Substitutions in a minibinder against a Pedobacter PsbP C-terminal domain-containing protein

An exposed strand edge poses a mixed chemical problem: its backbone needs hydrogen-bond partners, while the side chains around it need nonpolar cover or polar company. Here the edge lies near a helix bearing both charged and hydrophobic groups. The target is a PsbP C-terminal domain-containing protein from Pedobacter, possibly a single domain of it, and the binder is a strand-rich miniprotein of 77 residues. All structures and binding outcomes described here are computed, not measured.

Target sequence: MSKTGGLNNDAAIQFRNMVKDVSGYVIKEGKSVKLFDDPANQDINQYYDQFIKDFLQDKPERKIGSVIQSTNGDVKFMSTDLTFLDDETMIYYYYFIGIAETKNNFYKVICISTLDNKNLFKSDFQKIFNSVKD

Starting binder: QDRNYVSFNFTLEDDDDGNVIGFPFFLADDDDDDEKQLFEFEQPVKNGGGNDYIVYTYEYDPKTKEFKLLSSELRTN

A model of the two together, with the target as the first chain:
């Protein structure tokens, strides 16, 4: 279902810089106690795979970059670039997709610019993403 | 050296556990540009039934390097 007032209704926070034309959101998802006996469904690789397979899959010229993994302290990070053509506006968009795993939570950190501005903002998006902790 | 960055923390709370989480937002500060920037942050209302959001509007002034809260507004989808 498309969202008209915000970026994602499930987000714990959404942000926009109206002047720089960047935006994003963070989704926080607690690890399930009900699925305690199935730890494989709780690792960051499965969480990423379940998310990315259908995310924006209907967009023309959707491309997914290589996954980058890292760790900082106890937090695991996976990130990739996603680009697509928005055929309603004919604008190419860049989505920075970051998945972070802490002891008790998974986070989706999504940062957005036009594709033309990717090189200008990607390092800023990485800094936002790498700052995740709880 | 690193680029000039500005940040502020936005705190998320989990109703069930009372957890507090900060998300510092780092965006490059363009020293050649005196133009103020406008940030909008949107969070769901904790006890509002899932349809209500608080929208914060901040102004960033590159001369002072500070964020100023302009408004907070309750919205319903």
């Amino acid at each position: 279902m498309s969202k008209t007032g915000g970026l994602n209704n499930d987000a714990a926070i959404q942000f926009r810089n109206m002047v720089k034309d960047v935006s994003g959101y963070v989704i926080k998802e607690g690890k399930s106690v009900k699925l305690f006996d199935d730890p494989a469904n709780q690792d960051i690789n499965q969480y990423y795979d379940q998310f990315i397979k259908d995310f924006l899959q209907d967009k023309p010229e959707r491309k997914i970059g290589s996954v980058i993994q890292s760790t900082n302290g106890d937090v695991k990070f996976m990130s990739t670039d996603l680009t697509f053509l928005d055929d309603e506006t004919m604008i190419y968009y860049y989505y920075f997709i970051g998945i972070a795993e802490t002891k008790n939570n998974f986070y989706k950190v999504i940062c957005i610019s036009t594709l033309d501005n990717k090189n200008l903002f990607k390092s800023d998006f990485q800094k936002i993403f790498n700052s995740v902790k709880d | 050296q690193d680029r000039n960055y500005v940040s502020f923390n936005f705190t998320l709370e989990d109703d069930d556990d009372g957890n507090v989480i900060g998300f510092p937002f780092f965006l490059a500060d363009d020293d050649d540009d005196d133009e103020k920037q406008l940030f909008e942050f949107e969070q769901p209302v904790k006890n509002g039934g899932g349809n209500d959001y608080i929208v914060y509007t901040y102004e960033y002034d590159p001369k002072t390097k500070e964020f100023k809260l302009l408004s907070s507004e309750l919205r319903t989808n």

Substitutions always refer to the binder. Each variant is made from and compared with the reference, the best design so far, beginning with the starting binder.

1. p.Phe39Tyr/p.Phe41Gln changes two rings on strand 3, which rest on target Asn17 and Phe15, respectively. Built from the reference, this variant is predicted to be much the weaker binder. No reliable complex emerges, so new contacts cannot be assigned. Replacing the ring beside target Phe15 with a polar amide plausibly costs hydrophobic packing, although the added hydroxyl at position 39 may contribute.

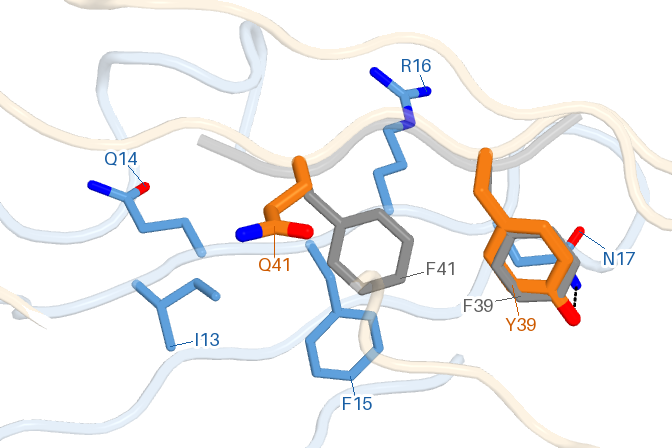
Close-up of p.Phe39Tyr/p.Phe41Gln, with old side chains gray, new ones orange and target Ile13 through Asn17 blue. Each close-up shows one of several predicted models, with close polar atoms joined by dashes; the text counts only contacts that most of the models share.

2. p.Lys36Leu/p.Glu40Asp alters a loop lysine that grazes target Val19 and a strand 3 glutamate that holds target Arg16 by backbone pairing and a salt bridge. With these changes, the design is predicted to bind more loosely. Binder Asp40 keeps the backbone bond and touches target Met18, but the salt bridge disappears. Its shorter reach may be responsible, though Leu36, still grazing target Val19, is not tested separately.

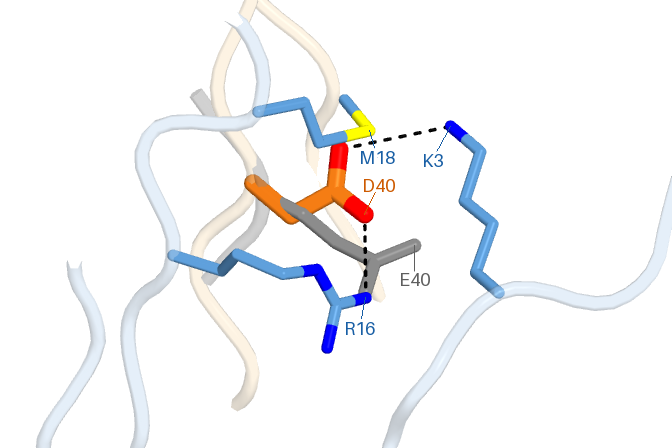
The p.Glu40Asp site with target Lys3, Arg16 and Met18.

3. p.Tyr5Phe/p.Phe23Lys replaces a strand 1 tyrosine lying against target Lys127 and a strand 2 phenylalanine against target Val26. Predicted binding after these substitutions is reduced. The binder shifts, its Phe5 meets target Asp124, and its Lys23 finds no steady partner. A charged side chain probably suits the nonpolar patch poorly, but the lost tyrosine hydroxyl could also matter.

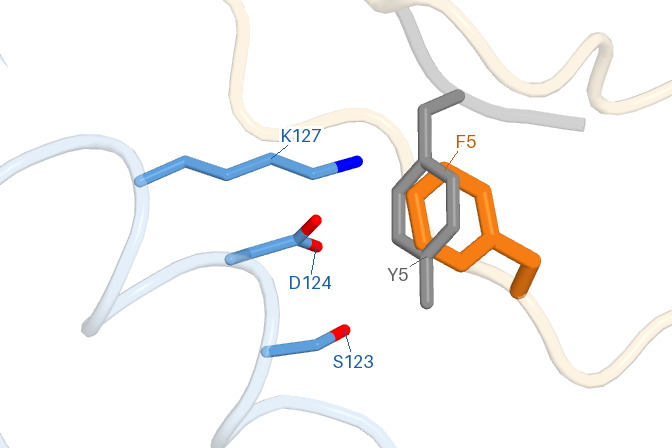
View of p.Tyr5Phe with target Ser123, Asp124 and Lys127, the old binder overlaid on the new pose.

4. p.Phe8Ile/p.Val20Thr changes residues on strands 1 and 2, neither in steady contact with the target. This form is predicted to perform better than the reference, and both substitutions are carried forward. Binder Ile8 remains out of contact, Thr20 brushes target Lys133, and binder Leu12 gains packing against target Tyr107. Both new residues are beta-branched and suit strands, so a subtle adjustment of the sheet is possible; the contacts alone explain little.

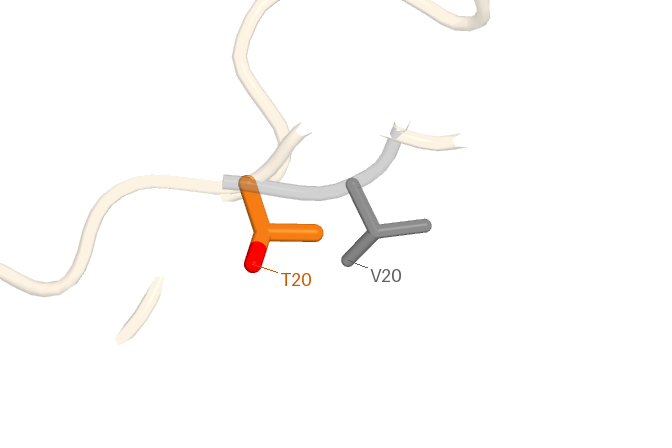
The p.Val20Thr site, with no target residue near enough to draw.

5. p.Gln37Val replaces a strand 3 glutamine that hydrogen-bonds to target Asn17 and leans on target Lys20. Of variant and reference, the variant is computed to be the weaker binder by far. Its placement on the target is uncertain. Valine has neither the reach nor the amide of glutamine, and this isolated change suggests that the polar contact helps anchor the strand.

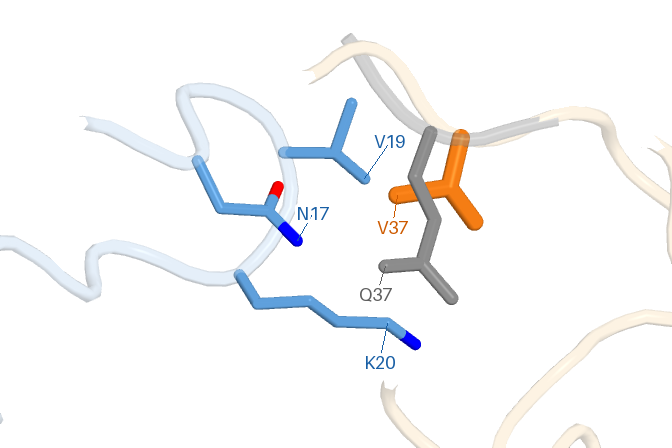
Close-up of p.Gln37Val with target Asn17, Val19 and Lys20.

6. p.Glu42Met changes a strand 3 residue paired through its backbone with target Gln14. The variant is expected to bind much like the reference and is not retained. Binder Met42 preserves the pairing and adds packing on Gln14. Elsewhere, binder Tyr5 gains a hydrogen bond to target Asp124, while binder Asp33 loses its salt bridge to target Lys20. The backbone at position 42 seems more important than the charge.

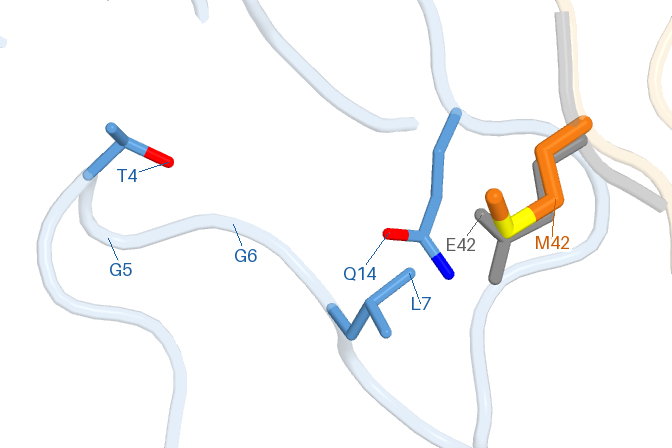
The p.Glu42Met site with target Thr4, Leu7 and Gln14.

7. p.Asp29Glu lengthens an acidic loop residue that only skims target Lys20. Modelled binding afterward is essentially unchanged, and the reference stays. Binder Glu29 has no lasting target contact. Binder Ile21 gains packing on target Asp134, while binder Gly22 loses a backbone hydrogen bond to target Ser131. A peripheral position probably accommodates either acid.

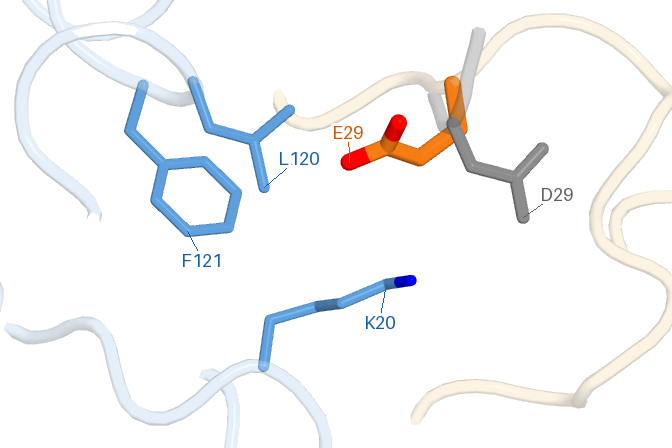
View of p.Asp29Glu with target Lys20, Leu120 and Phe121.

8. p.Gly22Thr adds a side chain on strand 2, where glycine makes a backbone hydrogen bond to target Ser131. The threonine form is predicted to outperform the reference and takes its place. Binder Thr22 only grazes target Lys133, but binder Tyr5 now hydrogen-bonds to target Asp124, and binder Ile21 reaches target Lys28. Some packing is lost, including binder Phe23 against target Phe15. Threonine favors extended strands more than flexible glycine does, so the benefit may come from steadying the sheet.

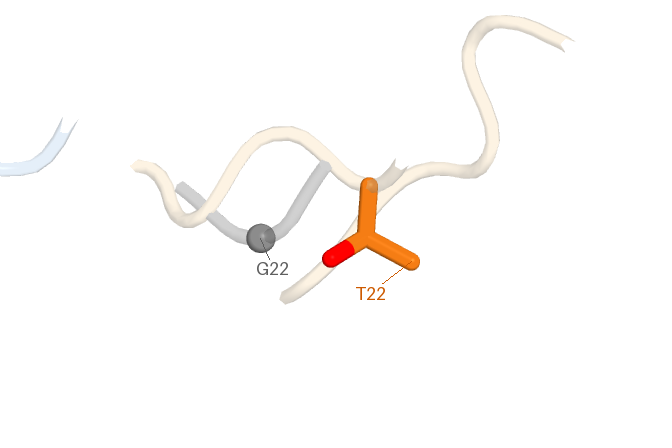
The p.Gly22Thr site, the old binder overlaid on the new pose, with no target residue near enough to draw.

9. p.Leu12Phe enlarges a strand 1 residue nestled against target Ala12 and Ile13. Made from the updated reference, the variant is predicted to be a far weaker binder. The ring touches target Ala12 and Tyr107 but not Ile13, which also loses contact with binder Phe41. A broad, rigid ring probably disturbs packing that accommodates leucine.

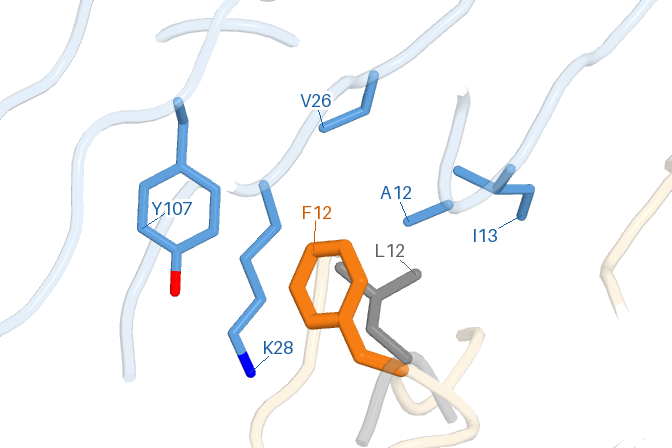
Close-up of p.Leu12Phe with target Ala12, Ile13, Val26, Lys28 and Tyr107.

10. p.Phe10Val/p.Asn19Ala shrinks a strand 1 ring that covers target Ile13 and a strand 2 asparagine with no steady target partner. This design is predicted to bind much more loosely. Binder Val10 still touches target Ile13, and binder Ala19 gains packing and a backbone hydrogen bond with target Tyr107. However, the binder moves, separating its Ile21 from target Lys28 and Asp134 and its Phe23 from target Val26. The new contacts apparently fail to repay those losses.

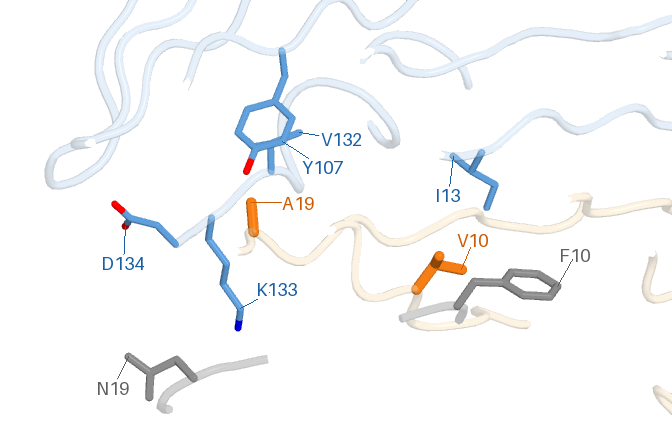
View of p.Phe10Val/p.Asn19Ala with target Ile13, Tyr107 and Val132 through Asp134, the old binder overlaid on the new pose.

11. p.Leu12Ile/p.Phe26Trp/p.Glu40Arg spans strands 1 to 3. The leucine touches target Ala12 and Ile13, and the phenylalanine covers Lys127, Ile128 and Ser131 on the target helix. The glutamate pairs with the backbone of target Arg16 and touches Met18, with no salt bridge in this reference. Computed binding after the changes is reduced. Binder Arg40 keeps those contacts, whereas Ile12 loses target Ile13 and Trp26 loses target Ser131. Binder Phe23 and Phe41 also leave target Ile13, suggesting poorer hydrophobic fit without isolating a cause.

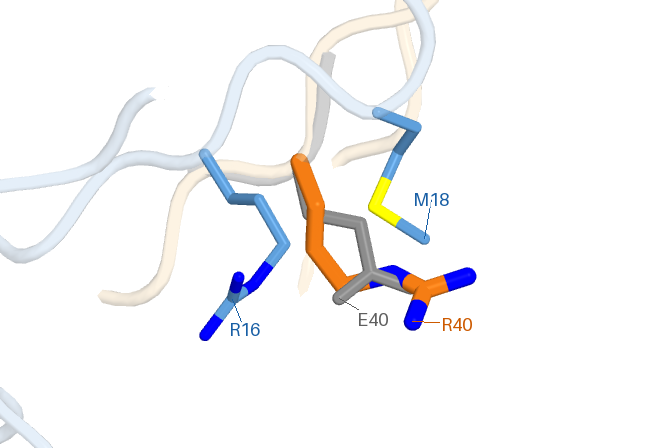
The p.Glu40Arg site with target Arg16 and Met18.

12. p.Glu13Lys/p.Glu35Leu/p.Tyr53Phe alters a strand 1 glutamate salt-bridged to target Lys28, a loop glutamate against target Val19, and a strand 4 tyrosine hydrogen-bonded to the backbone of target Asn9. This form is predicted to perform worse than the reference. Binder Lys13 merely brushes target Ala12, binder Leu35 has no steady partner, and binder Phe53 touches target Asn9 without the hydrogen bond. Reversing the charge opposite a lysine is a likely cost, though each substitution removes an interaction.

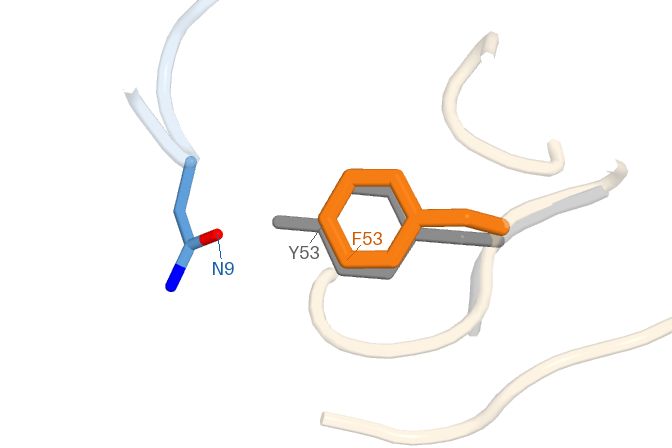
Close-up of p.Tyr53Phe with target Asn9.

13. p.Leu12Phe/p.Phe39Trp enlarges the strand 1 leucine on target Ala12 and Ile13 and the strand 3 ring on target Asn17. The resulting variant is modelled as a much weaker binder than the reference. Both positions keep their partners, and binder Trp39 adds target Arg16, but the pose changes and binder Ile21 loses target Lys28 and Asp134. Added bulk may displace the binder, consistent with the large penalty for p.Leu12Phe alone.

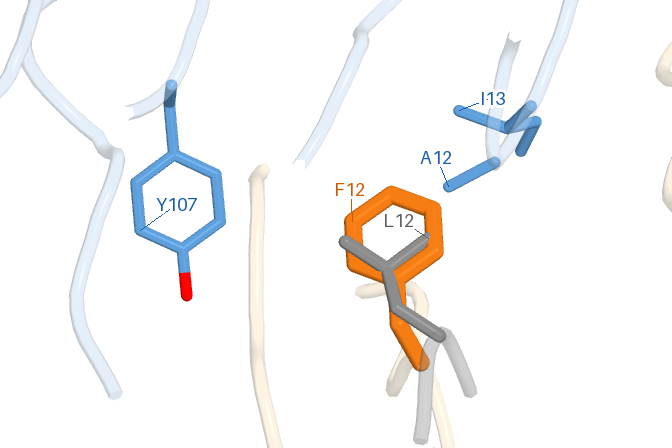
View of p.Leu12Phe with target Ala12, Ile13 and Tyr107.

14. p.Asn19Ala, now alone, trims the strand 2 asparagine that lacks a steady target contact. With alanine here, the design is expected to bind more loosely. Binder Ala19 settles against target Tyr107 in a shifted pose, while binder Tyr5 loses target Asp124 and Lys127. Asparagine may indirectly favor the orientation that engages the helix. The larger drop in variant 10 suggests that shrinking binder Phe10 carries an additional cost.

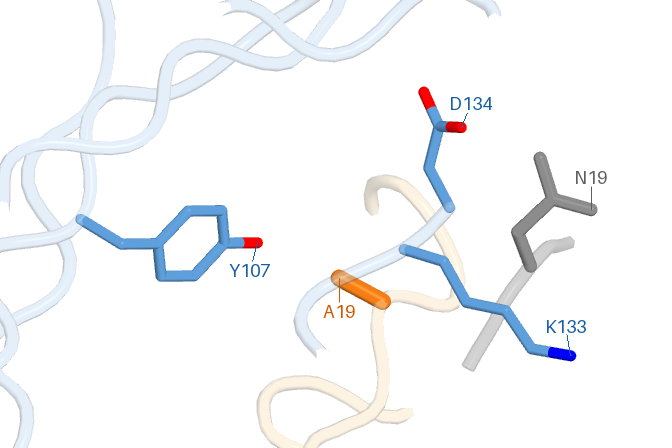
The p.Asn19Ala site with target Tyr107, Lys133 and Asp134, the old binder overlaid on the new pose.

15. p.Asp14Val/p.Phe26Tyr/p.Glu40Lys changes a strand 1 aspartate without steady target contact, the strand 2 ring on target Lys127, Ile128 and Ser131, and the strand 3 glutamate beside target Arg16 and Met18. Predicted binding afterward is improved, and all three enter the reference. Binder Tyr26 and Lys40 keep their predecessors' partners and Val14 gains none, so the contacts do not explain the gain. Valine's preference for strands or the binder's reduced negative charge might help, but no substitution can be credited individually.

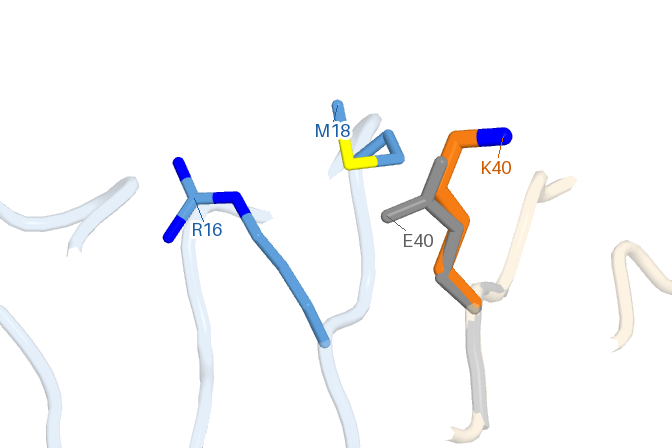
Close-up of p.Glu40Lys with target Arg16 and Met18.

16. p.Phe39Trp/p.Arg75Lys changes the strand 3 ring on target Asn17 and a strand 5 arginine with no steady target partner. Against the target, this form is predicted to do worse than the reference. Binder Trp39 touches both target Arg16 and Asn17, while binder Lys75 remains unengaged. The contacts offer no clear cause, although every variant that enlarges position 39 fares poorly, always alongside another substitution.

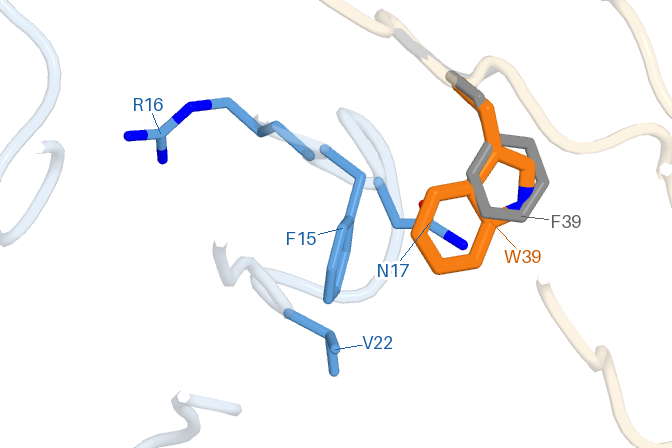
View of p.Phe39Trp with target Phe15, Arg16, Asn17 and Val22.

17. p.Thr22Lys/p.Phe25Trp/p.Glu42Asp replaces a strand 2 threonine grazing target Lys133, a strand 2 ring against target Phe15 and Ile128, and the strand 3 glutamate paired with target Gln14. Derived from the reference, this variant is predicted to be far weaker at binding. No dependable bound arrangement is found. Tryptophan may crowd the space between target strand and helix, and aspartate may destabilize the pairing strand, but the three effects cannot be separated.

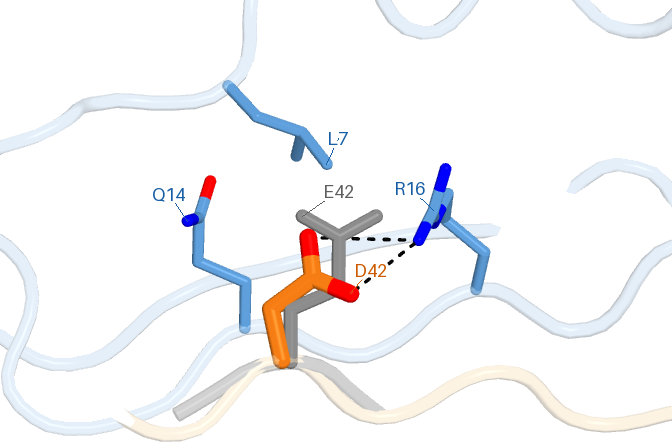
The p.Glu42Asp site with target Leu7, Gln14 and Arg16.

18. p.Arg3His/p.Tyr26Gln/p.Phe41Ile alters a loop arginine salt-bridged to target Asp124, the strand 2 tyrosine on target Lys127, Ile128 and Ser131, and the strand 3 ring on target Ile13 and Phe15. The design is computed to bind far more loosely. In a shifted pose, binder His3 has no steady partner, and binder Gln26 trades packing for hydrogen bonds with target Ser123 and Asp124. Binder Ile41 retains both neighbors. The new polar contacts probably cannot replace the salt bridge and aromatic surface.

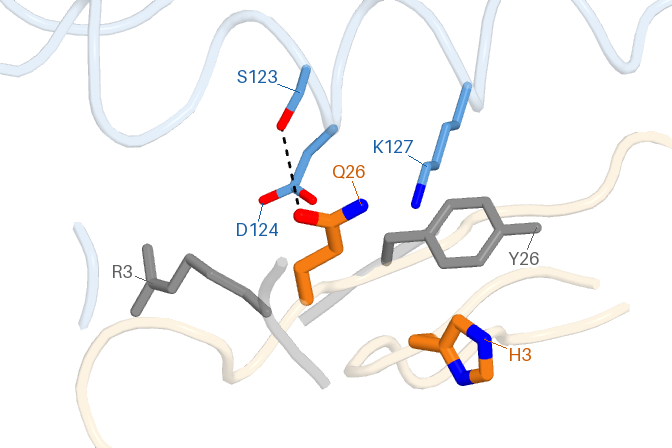
Close-up of p.Arg3His/p.Tyr26Gln with target Ser123, Asp124 and Lys127, the old binder overlaid on the new pose.

The best design overall is variant 15, carrying p.Phe8Ile/p.Asp14Val/p.Val20Thr/p.Gly22Thr/p.Phe26Tyr/p.Glu40Lys. It is predicted to bind far better than the starting design, with a confidently modelled interface.

Final binder: QDRNYVSINFTLEVDDDGNTITFPFYLADDDDDDEKQLFKFEQPVKNGGGNDYIVYTYEYDPKTKEFKLLSSELRTN

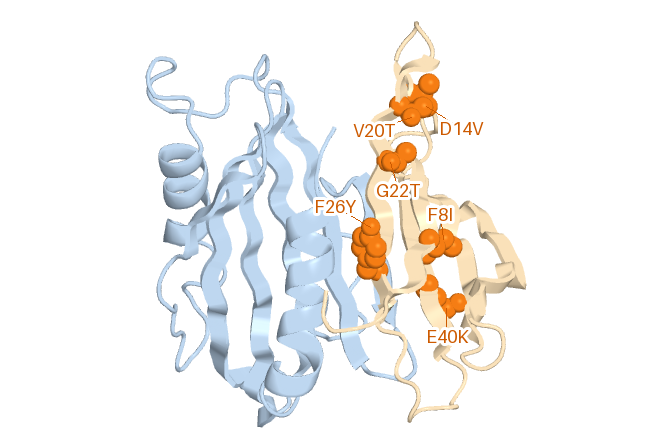
The whole final complex, with the target pale blue, the binder pale orange and side chains that differ from the start as orange spheres.

The predictions favor a binder that extends the target's sheet, pairing the backbones of binder positions 38, 40 and 42 with target Met18, Arg16 and Gln14. An acid is not required at 40 or 42, which accommodate lysine and methionine, respectively. Alongside this pairing, binder Gln37 supplies a favored amide to target Asn17, with binder Phe39 resting on the same residue.

The favored hydrophobic contacts are closely sized: binder Phe10, Leu12, Phe23, Phe25 and Phe41 cover the patch formed by target Ala12, Ile13, Phe15, Val26 and Ile128, while binder Tyr26 lays a ring on the helix. At the rim, binder Arg3 and Tyr5 engage target Asp124, and binder Glu13 and Asp33 complement target Lys28 and Lys20. Beta-branched residues at binder positions 8, 14, 20 and 22 may support this surface, though only Thr22 is tested alone.

The clearest things to avoid, on these predictions, are phenylalanine at binder position 12, valine at 37 and, less severely, alanine at 19. Combined substitutions also argue, with less certainty, against tryptophan at 25, 26 or 39, aspartate at 40 or 42, small or polar replacements for the rings on the hydrophobic patch, and loss of the charge pairs at binder positions 3 and 13.